Tuning a minibinder against TsaB

The target is TsaB, the dimerization subunit of the tRNA threonylcarbamoyltransferase complex, from Candidatus Saccharibacteria: MKLYLDTSTPQTILRLDETEYRIDLGNQLAEKLLQVLHQKLQENHADWTDISEITFMAGPGSFTGLRIGAAIVNTLADQLDIPLFKSTGEQVPVILPDYGRPANITPPKK

The starting design is a 68-residue minibinder: SVRERILRLMEEAFRENGLDEDEFLSRYPSFKERLAEIVLKISPDDREIEEDVRLYVAVFKQFVEFYR

This is the structural model for those sequences.
Amino acid sequence: MKLYLDTSTPQTILRLDETEYRIDLGNQLAEKLLQVLHQKLQENHADWTDISEITFMAGPGSFTGLRIGAAIVNTLADQLDIPLFKSTGEQVPVILPDYGRPANITPPKK
Amino acid sequence: SVRERILRLMEEAFRENGLDEDEFLSRYPSFKERLAEIVLKISPDDREIEEDVRLYVAVFKQFVEFYR
Repeated sequence: MKLYLDTSTPQTILRLDETEYRIDLGNQLAEKLLQVLHQKLQENHADWTDISEITFMAGPGSFTGLRIGAAIVNTLADQLDIPLFKSTGEQVPVILPDYGRPANITPPKK
Repeated sequence: SVRERILRLMEEAFRENGLDEDEFLSRYPSFKERLAEIVLKISPDDREIEEDVRLYVAVFKQFVEFYR
């Protein structure tokens, strides 16, 4: 079963294979997203070990949403020993959130 | 070192989440090392490391509750 997660906006998008869910967790994202994901797995007669790969929308987007979503998929991929992909299709060992800004700030003018 | 600071922050985060570190690590012996490696890659500097450690410990605690 393929898992897709996008937490870059206030509306979380979760997709299990072809079934897509749009979920508004607000400020409870960190506390509830795993619970909701597990509930959706069970509704599809599946469990954590049935996940074969994860794709995550790493950004750009909401700083807080991306940080939380990345923590969840990095933990899942590590603990379940499954491949992790960016939404571009690139396989990565760890998701690094893209906050929509350059990694480095322009040096001082001098 | 930054790795040593991450390991100390994880001990504090375990206490904040009510986790017994020794019991937890008996089930997940490589957790501290694996988490430290992840945090080192995603934290650009020392200012954000504490927040990331707390977040990852809290996420992992939730996952264990569903997977046990």

The site is mostly helical. On the target, a nonpolar stretch from Ile68 to Leu80 is flanked by charged Arg67 and Asp78. Leu34, His38 and Trp48 form an adjoining patch, and a loop offers Val94 and Leu96. The binder lays its fourth helix across the target's helices, while its third reaches Asp78 and the loop.

Every structure and binding effect here is predicted by computation rather than measured. Each design adds script-chosen substitutions to the template, meaning the best design so far.

What does F63M/F66Q do? Result: predicted binding is essentially unchanged, and the starting design remains the template. Binder Met63 keeps target Leu76 and Gln79 but trades Trp48 and Leu80 for Thr75. Binder Gln66 only grazes the patch that Phe66 covered, so neither ring seems indispensable.

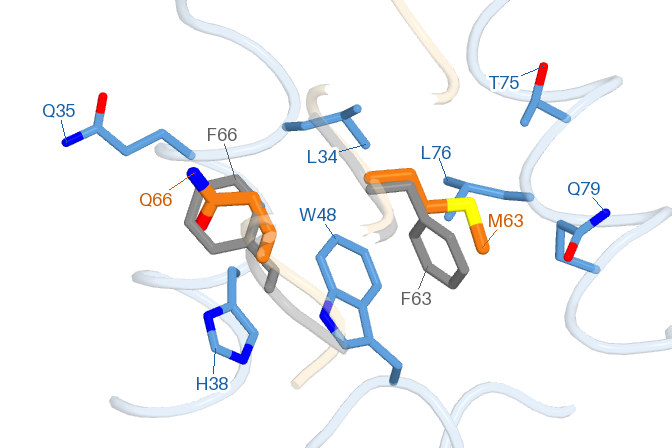
F63M/F66Q near target Leu34, Trp48 and Leu76, with old side chains in gray, new ones in orange and target residues in blue. The close-ups each come from a single predicted structure, whose polar contacts are dashed; some don't hold up in repeat predictions, and the text doesn't count them.

How does P44S/D52N fare? Result: there is little change in predicted binding, so the template stays. Binder position 44 lies in a loop with no lasting target contact. Neutral Asn52 gives up the salt bridge to target Arg67, and binder Glu48 loses its bridge too, suggesting that these charge pairs are dispensable here.

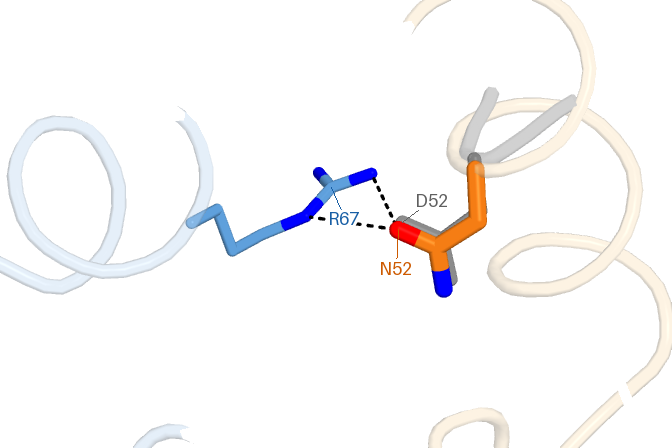
D52N beside target Arg67.

What about I42V/F66L? Result: predicted binding is improved, and this becomes the template. In the binder's third helix, Val42 rests against target Leu96 as isoleucine did. In the fourth, Leu66 retains target Leu34, His38 and Trp48 while letting go of Gln35. Smaller nonpolar side chains may fit more comfortably, but neither substitution can be credited alone.

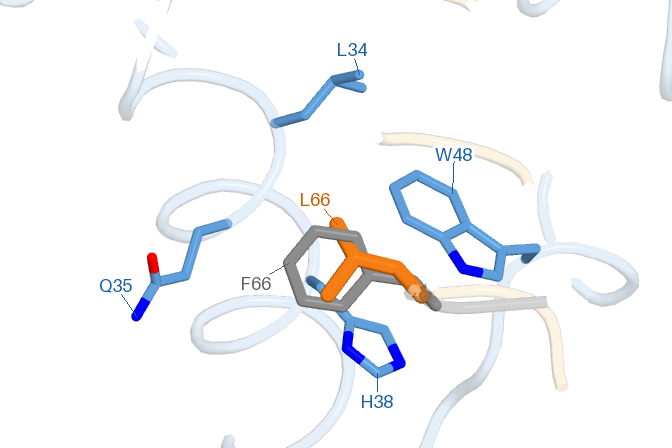
F66L with target Leu34, Gln35, His38 and Trp48.

What happens with Y28S/Q62M? Result: predicted binding holds steady, and neither substitution is kept. The binder's loop residue 28 loses a faint contact with target Gln79. Binder Met62 lies against target Glu31 in place of a hydrogen bond to the Ala30 backbone, and binder Arg34 loses its bond to the target's Asp78 backbone.

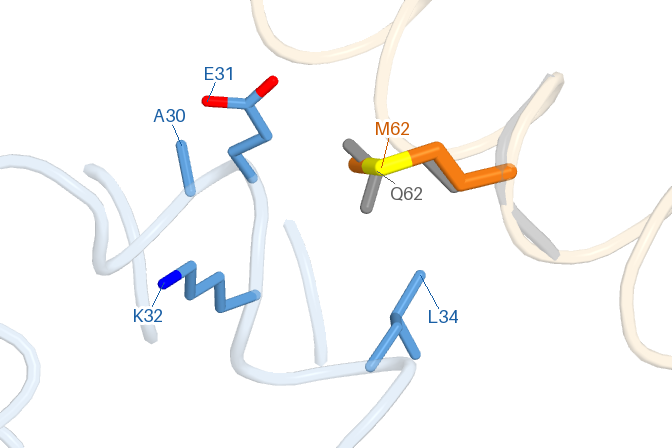
Q62M near target Ala30 and Glu31.

What is the effect of D52N/Y67T? Result: predicted binding is about the same, leaving the template in place. Binder positions 48 and 52 again lose their salt bridges to target Arg67. Near the binder's end, Thr67 reaches target Trp48 but no longer Thr49, so a large ring appears optional there.

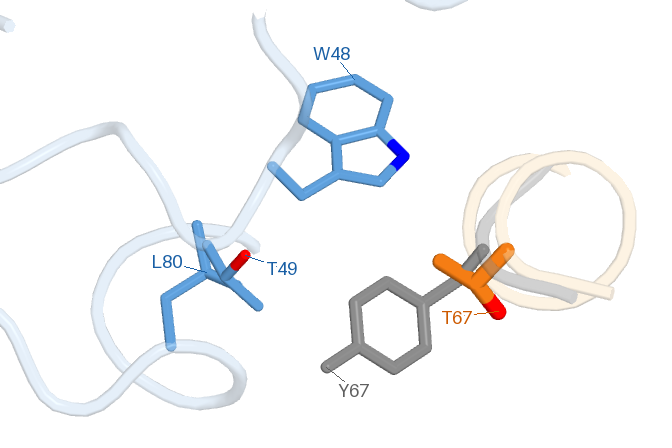
Y67T with target Trp48, Thr49 and Leu80.

How about E48V/F60Q? Result: predicted binding is effectively unchanged, as is the template. Binder Val48 cannot form a salt bridge, but its backbone hydrogen-bonds to target Arg67. Binder Gln60 leaves target Thr75 and adds a hydrogen bond to its contact with Gln79. The new polar contacts may offset the losses.

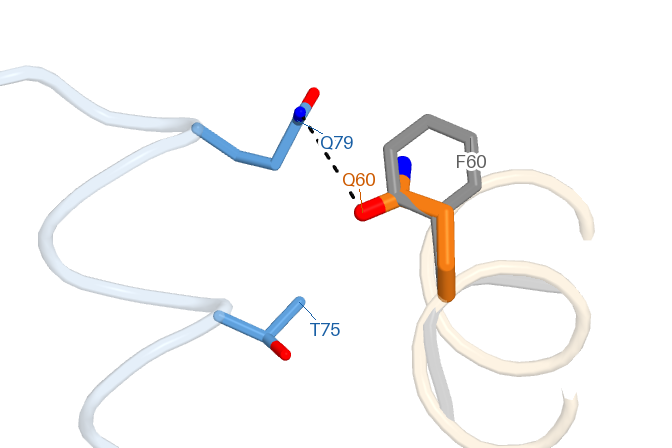
F60Q beside target Thr75 and Gln79.

Where does R34H/V42F lead? Result: predicted binding is reduced, and the design is dropped. Binder His34 hydrogen-bonds to target Asp78 but lacks arginine's salt bridge. Binder Phe42 meets target Pro97 and Tyr99 instead of Leu96, and binder Glu48 loses its bridge to target Arg67. The ring may be too bulky for this loop, though either substitution could be responsible.

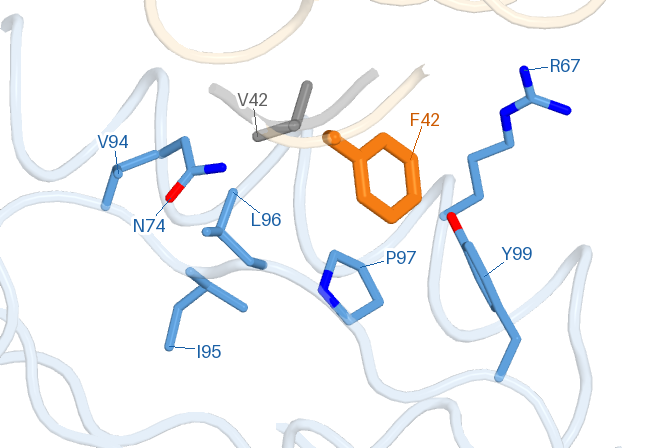
V42F near target Leu96, Pro97 and Tyr99.

What comes of R34G/Y67T? Result: predicted binding stays level, and the template is retained. Binder Gly34 has no side chain to engage target Asp78, which binder Ile38 now touches. Binder Thr67 again keeps only target Trp48. Since arginine can go without evident cost, its lost salt bridge probably does not explain the preceding design by itself.

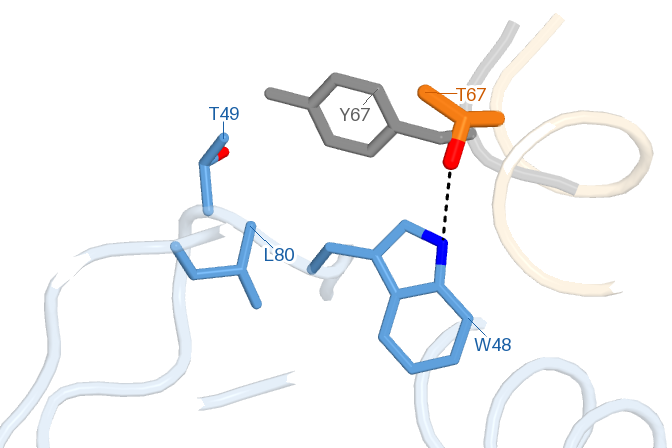
Y67T beside target Trp48 and Thr49.

How does E51Q/L66G compare? Result: predicted binding is roughly unchanged, so neither is adopted. Binder Gln51 replaces a salt bridge to target Arg67 with a hydrogen bond and packing. Binder Gly66 abandons target Leu34, His38 and Trp48, but binder Gln62 and Phe63 pick up Leu34, perhaps compensating.

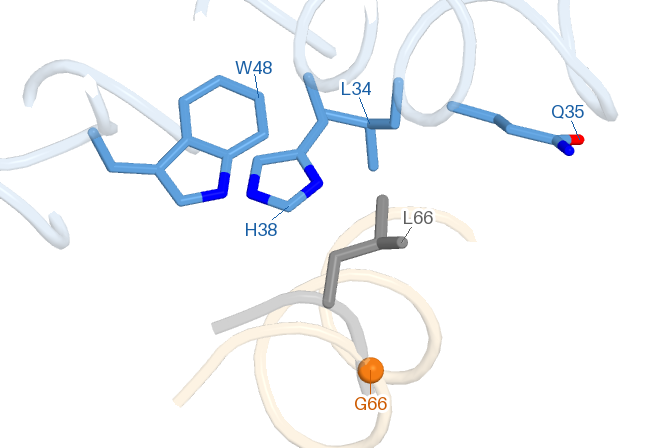
L66G with target Leu34, His38 and Trp48.

What does R34Y/E48K do? Result: predicted binding is improved, and both substitutions join the template. Binder Tyr34 leans on target Asp78 without a salt bridge, and hydrogen-bonds to the backbone of Asn74 instead of Asp78. Binder Ile38 also gains contact with Asn74.

Binder Lys48 replaces a salt bridge with a positive charge near target Arg67, normally unfavorable. However, its backbone hydrogen-bonds to that arginine, and it packs against the target's Phe63, a role suited to lysine's long carbon chain. The new contacts may outweigh the repulsion, though the two substitutions' shares are unknown.

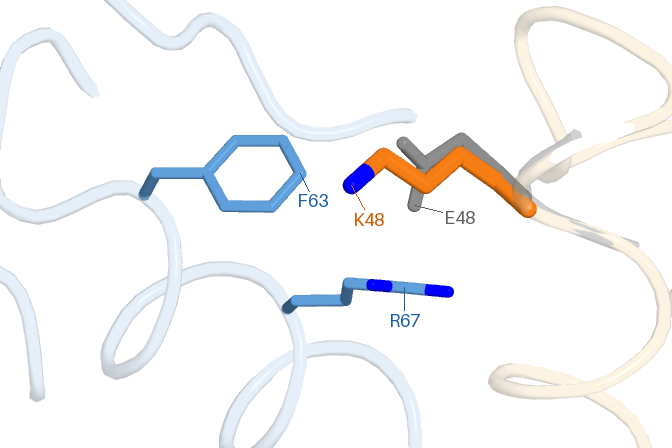
E48K beside target Phe63 and Arg67.

What happens with M10I/F31Y? Result: predicted binding is reduced, so the template stands. These positions, in the binder's first and third helices, have no stable target contact before or after. Binder Leu66 gains target Gln35 and binder Tyr67 loses target Thr49, which hardly explains the decline. The binder's internal packing may be disturbed.

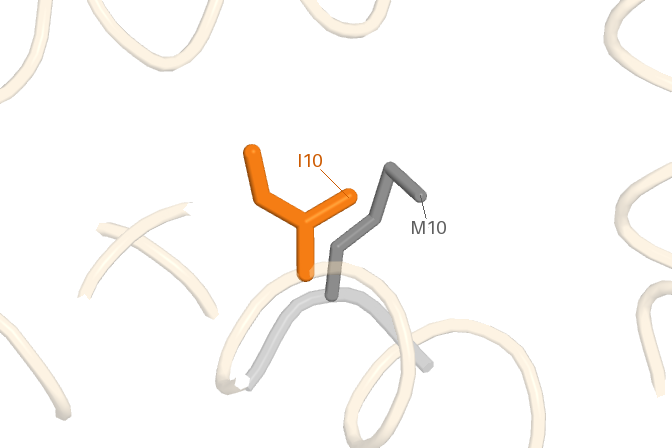
M10I, with no target residue close enough to draw.

How does D52Y/Y67E fare? Result: predicted binding is sharply reduced, and the design is discarded. The binder shifts on the target: its Tyr52 lies by target His38, Asp47 and Trp48, whereas Asp52 paired with Arg67. Binder Glu67 loses target Trp48 and Thr49, and binder Lys48 leaves target Phe63. Bulk at 52, charge beside a nonpolar patch, or both may unsettle the original arrangement.

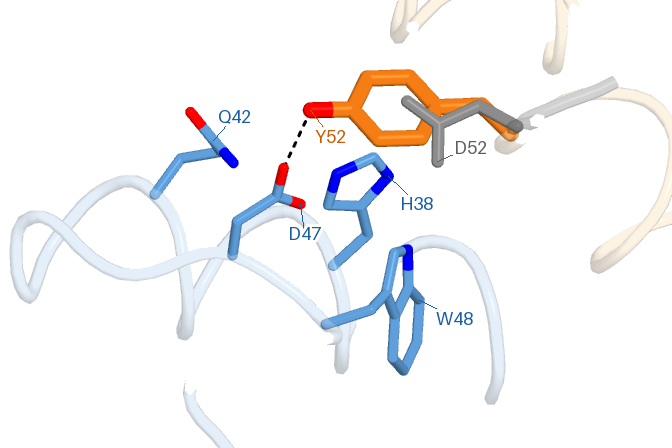
D52Y near target His38, Asp47 and Trp48, with the old binder laid onto the new pose.

What about Q62W/F63M? Result: the pair reduces predicted binding and is not kept. Binder Trp62 touches target Leu34 but forfeits the Ala30 backbone bond and the Glu31 contact. Binder Met63 again loses target Trp48 and Leu80. Methionine was tolerated earlier, which casts suspicion on tryptophan, although the template and partner substitution differed.

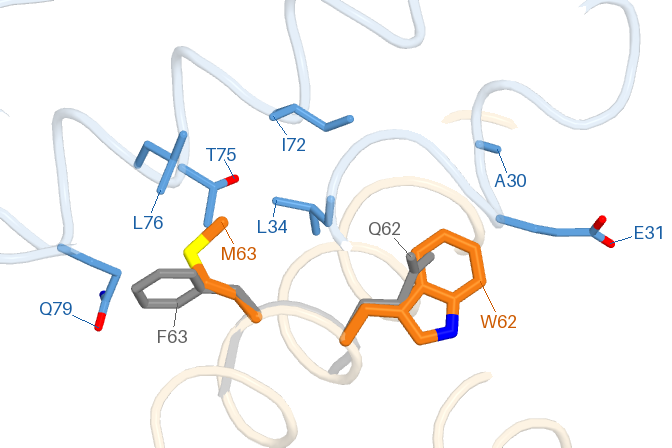
Q62W/F63M with target Ala30, Leu34, Leu76 and Gln79.

What is the effect of Y34H/K48E? Result: predicted binding is reduced, and the template keeps Tyr34 and Lys48. Binder His34 bonds to target Asp78 rather than the Asn74 backbone. Binder Glu48 holds its backbone bond to target Arg67 but loses target Phe63 without regaining a salt bridge. An opposite charge alone does not seem to make up for those contacts.

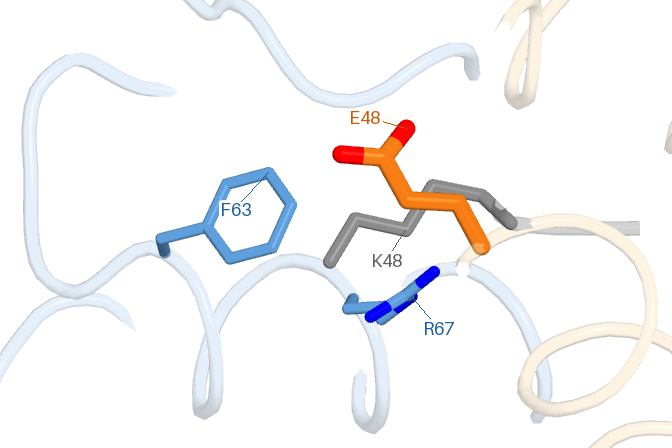
K48E beside target Phe63 and Arg67.

Where does D52T/F63D lead? Result: predicted binding is greatly reduced, and the template stays. The binder cannot be placed reliably, so its new contacts are unknown. Thr52 removes the binder charge that paired with target Arg67, while Asp63 puts a charge where a ring met target Trp48, Leu76 and Leu80. Burying an acid is costly, making it the likelier cause, though this is not isolated.

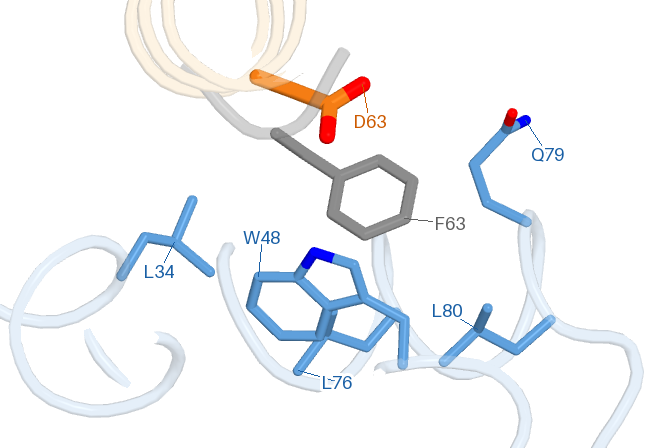
F63D near target Trp48, Leu76 and Leu80, with the variant laid onto the earlier design's pose.

What comes of F60S/Y67Q? Result: predicted binding is much the same, and neither is carried forward. Binder Ser60 no longer rests on target Gln79, and binder Gln67 merely brushes target Trp48. New hydrogen bonds, from binder Tyr28 to target Asp78 and binder Tyr34 to the target's Thr75 backbone, may balance this.

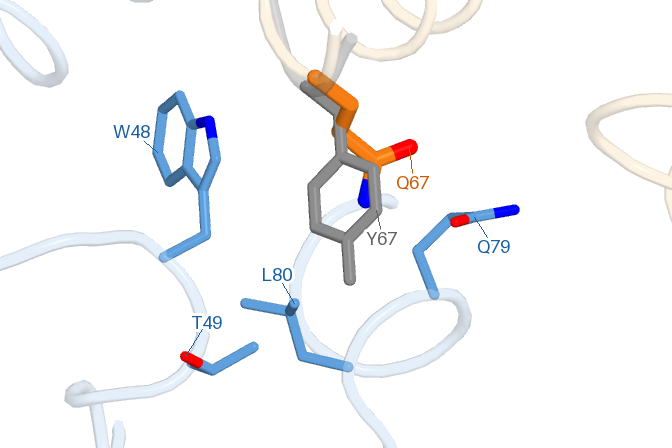
Y67Q with target Trp48, Thr49 and Gln79.

How does V42F/E51D compare? Result: predicted binding is reduced, leaving the template as it is. Binder Phe42 keeps target Leu96 and adds Ala70, Ile95 and Pro97. Binder Asp51, one carbon shorter than glutamate, scarcely reaches target Arg67 and loses the salt bridge. Crowding at 42 or lost reach at 51 could be responsible.

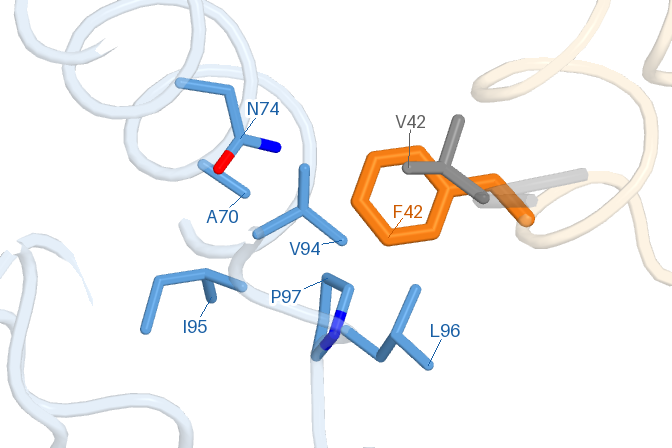
V42F among target Ala70, Ile95, Leu96 and Pro97.

What does Y34M/F60R do? Result: this design has reduced predicted binding and is set aside. Binder Met34 touches target Asn74 but has no hydroxyl to bond to its backbone. Binder Arg60 moves from target Gln79 to Thr75 and forms a salt bridge with Asp78, which apparently cannot cover the losses.

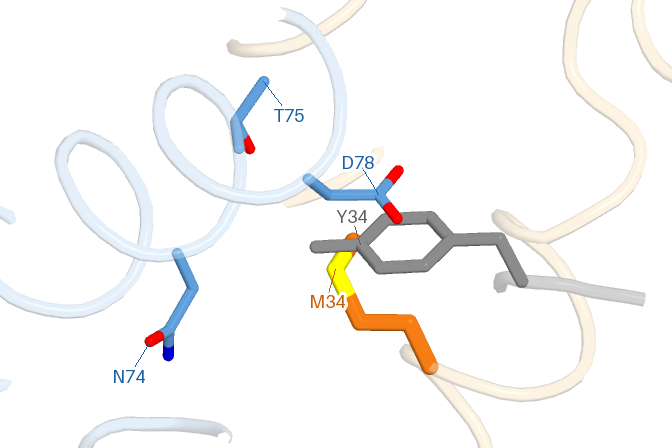
Y34M near target Asn74, Thr75 and Asp78.

The best design overall carries R34Y/I42V/E48K/F66L, with a confidently modelled interface and greatly improved predicted binding over the start: SVRERILRLMEEAFRENGLDEDEFLSRYPSFKEYLAEIVLKVSPDDRKIEEDVRLYVAVFKQFVELYR

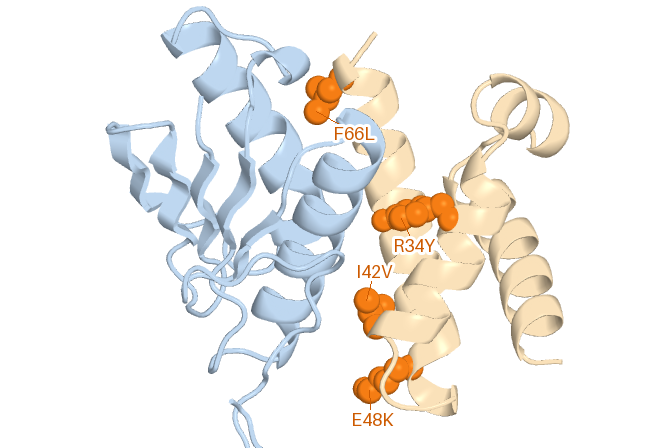
The final complex, with the target pale blue, the binder pale orange and side chains that differ from the start as orange spheres.

The predictions favor a binder helix with a nonpolar center. Binder Leu55 and Val59 cover target Ile68, Ala71 and Ile72, while binder Tyr56 hydrogen-bonds to target Asn74, though these three positions were never varied. Binder position 63 appears to need a hydrophobic side chain against target Leu76, with phenylalanine the safest choice.

Around that center, the favored binder has modest nonpolar residues: Val42 against target Leu96, and Leu66 against target Leu34 and Trp48. It uses Tyr34 to reach the target's Asn74 backbone and Lys48 to meet the target's Phe63. These gains came in pairs, so the evidence supports the combinations. Binder Glu51 and Asp52 pair with target Arg67, but their neutral amides were tolerated, suggesting that reach and shape matter more than charge. Binder positions 60 and 67 accept smaller, neutral polar residues.

The predictions argue most strongly against the designs combining an acid at binder position 63 or 67, facing the target's Trp48 region, with threonine or tyrosine at 52. They also counsel caution with large rings at binder positions 42 and 62, shortening Glu51, replacing Tyr34, and altering positions 10 and 31 together, even though neither holds on to the target.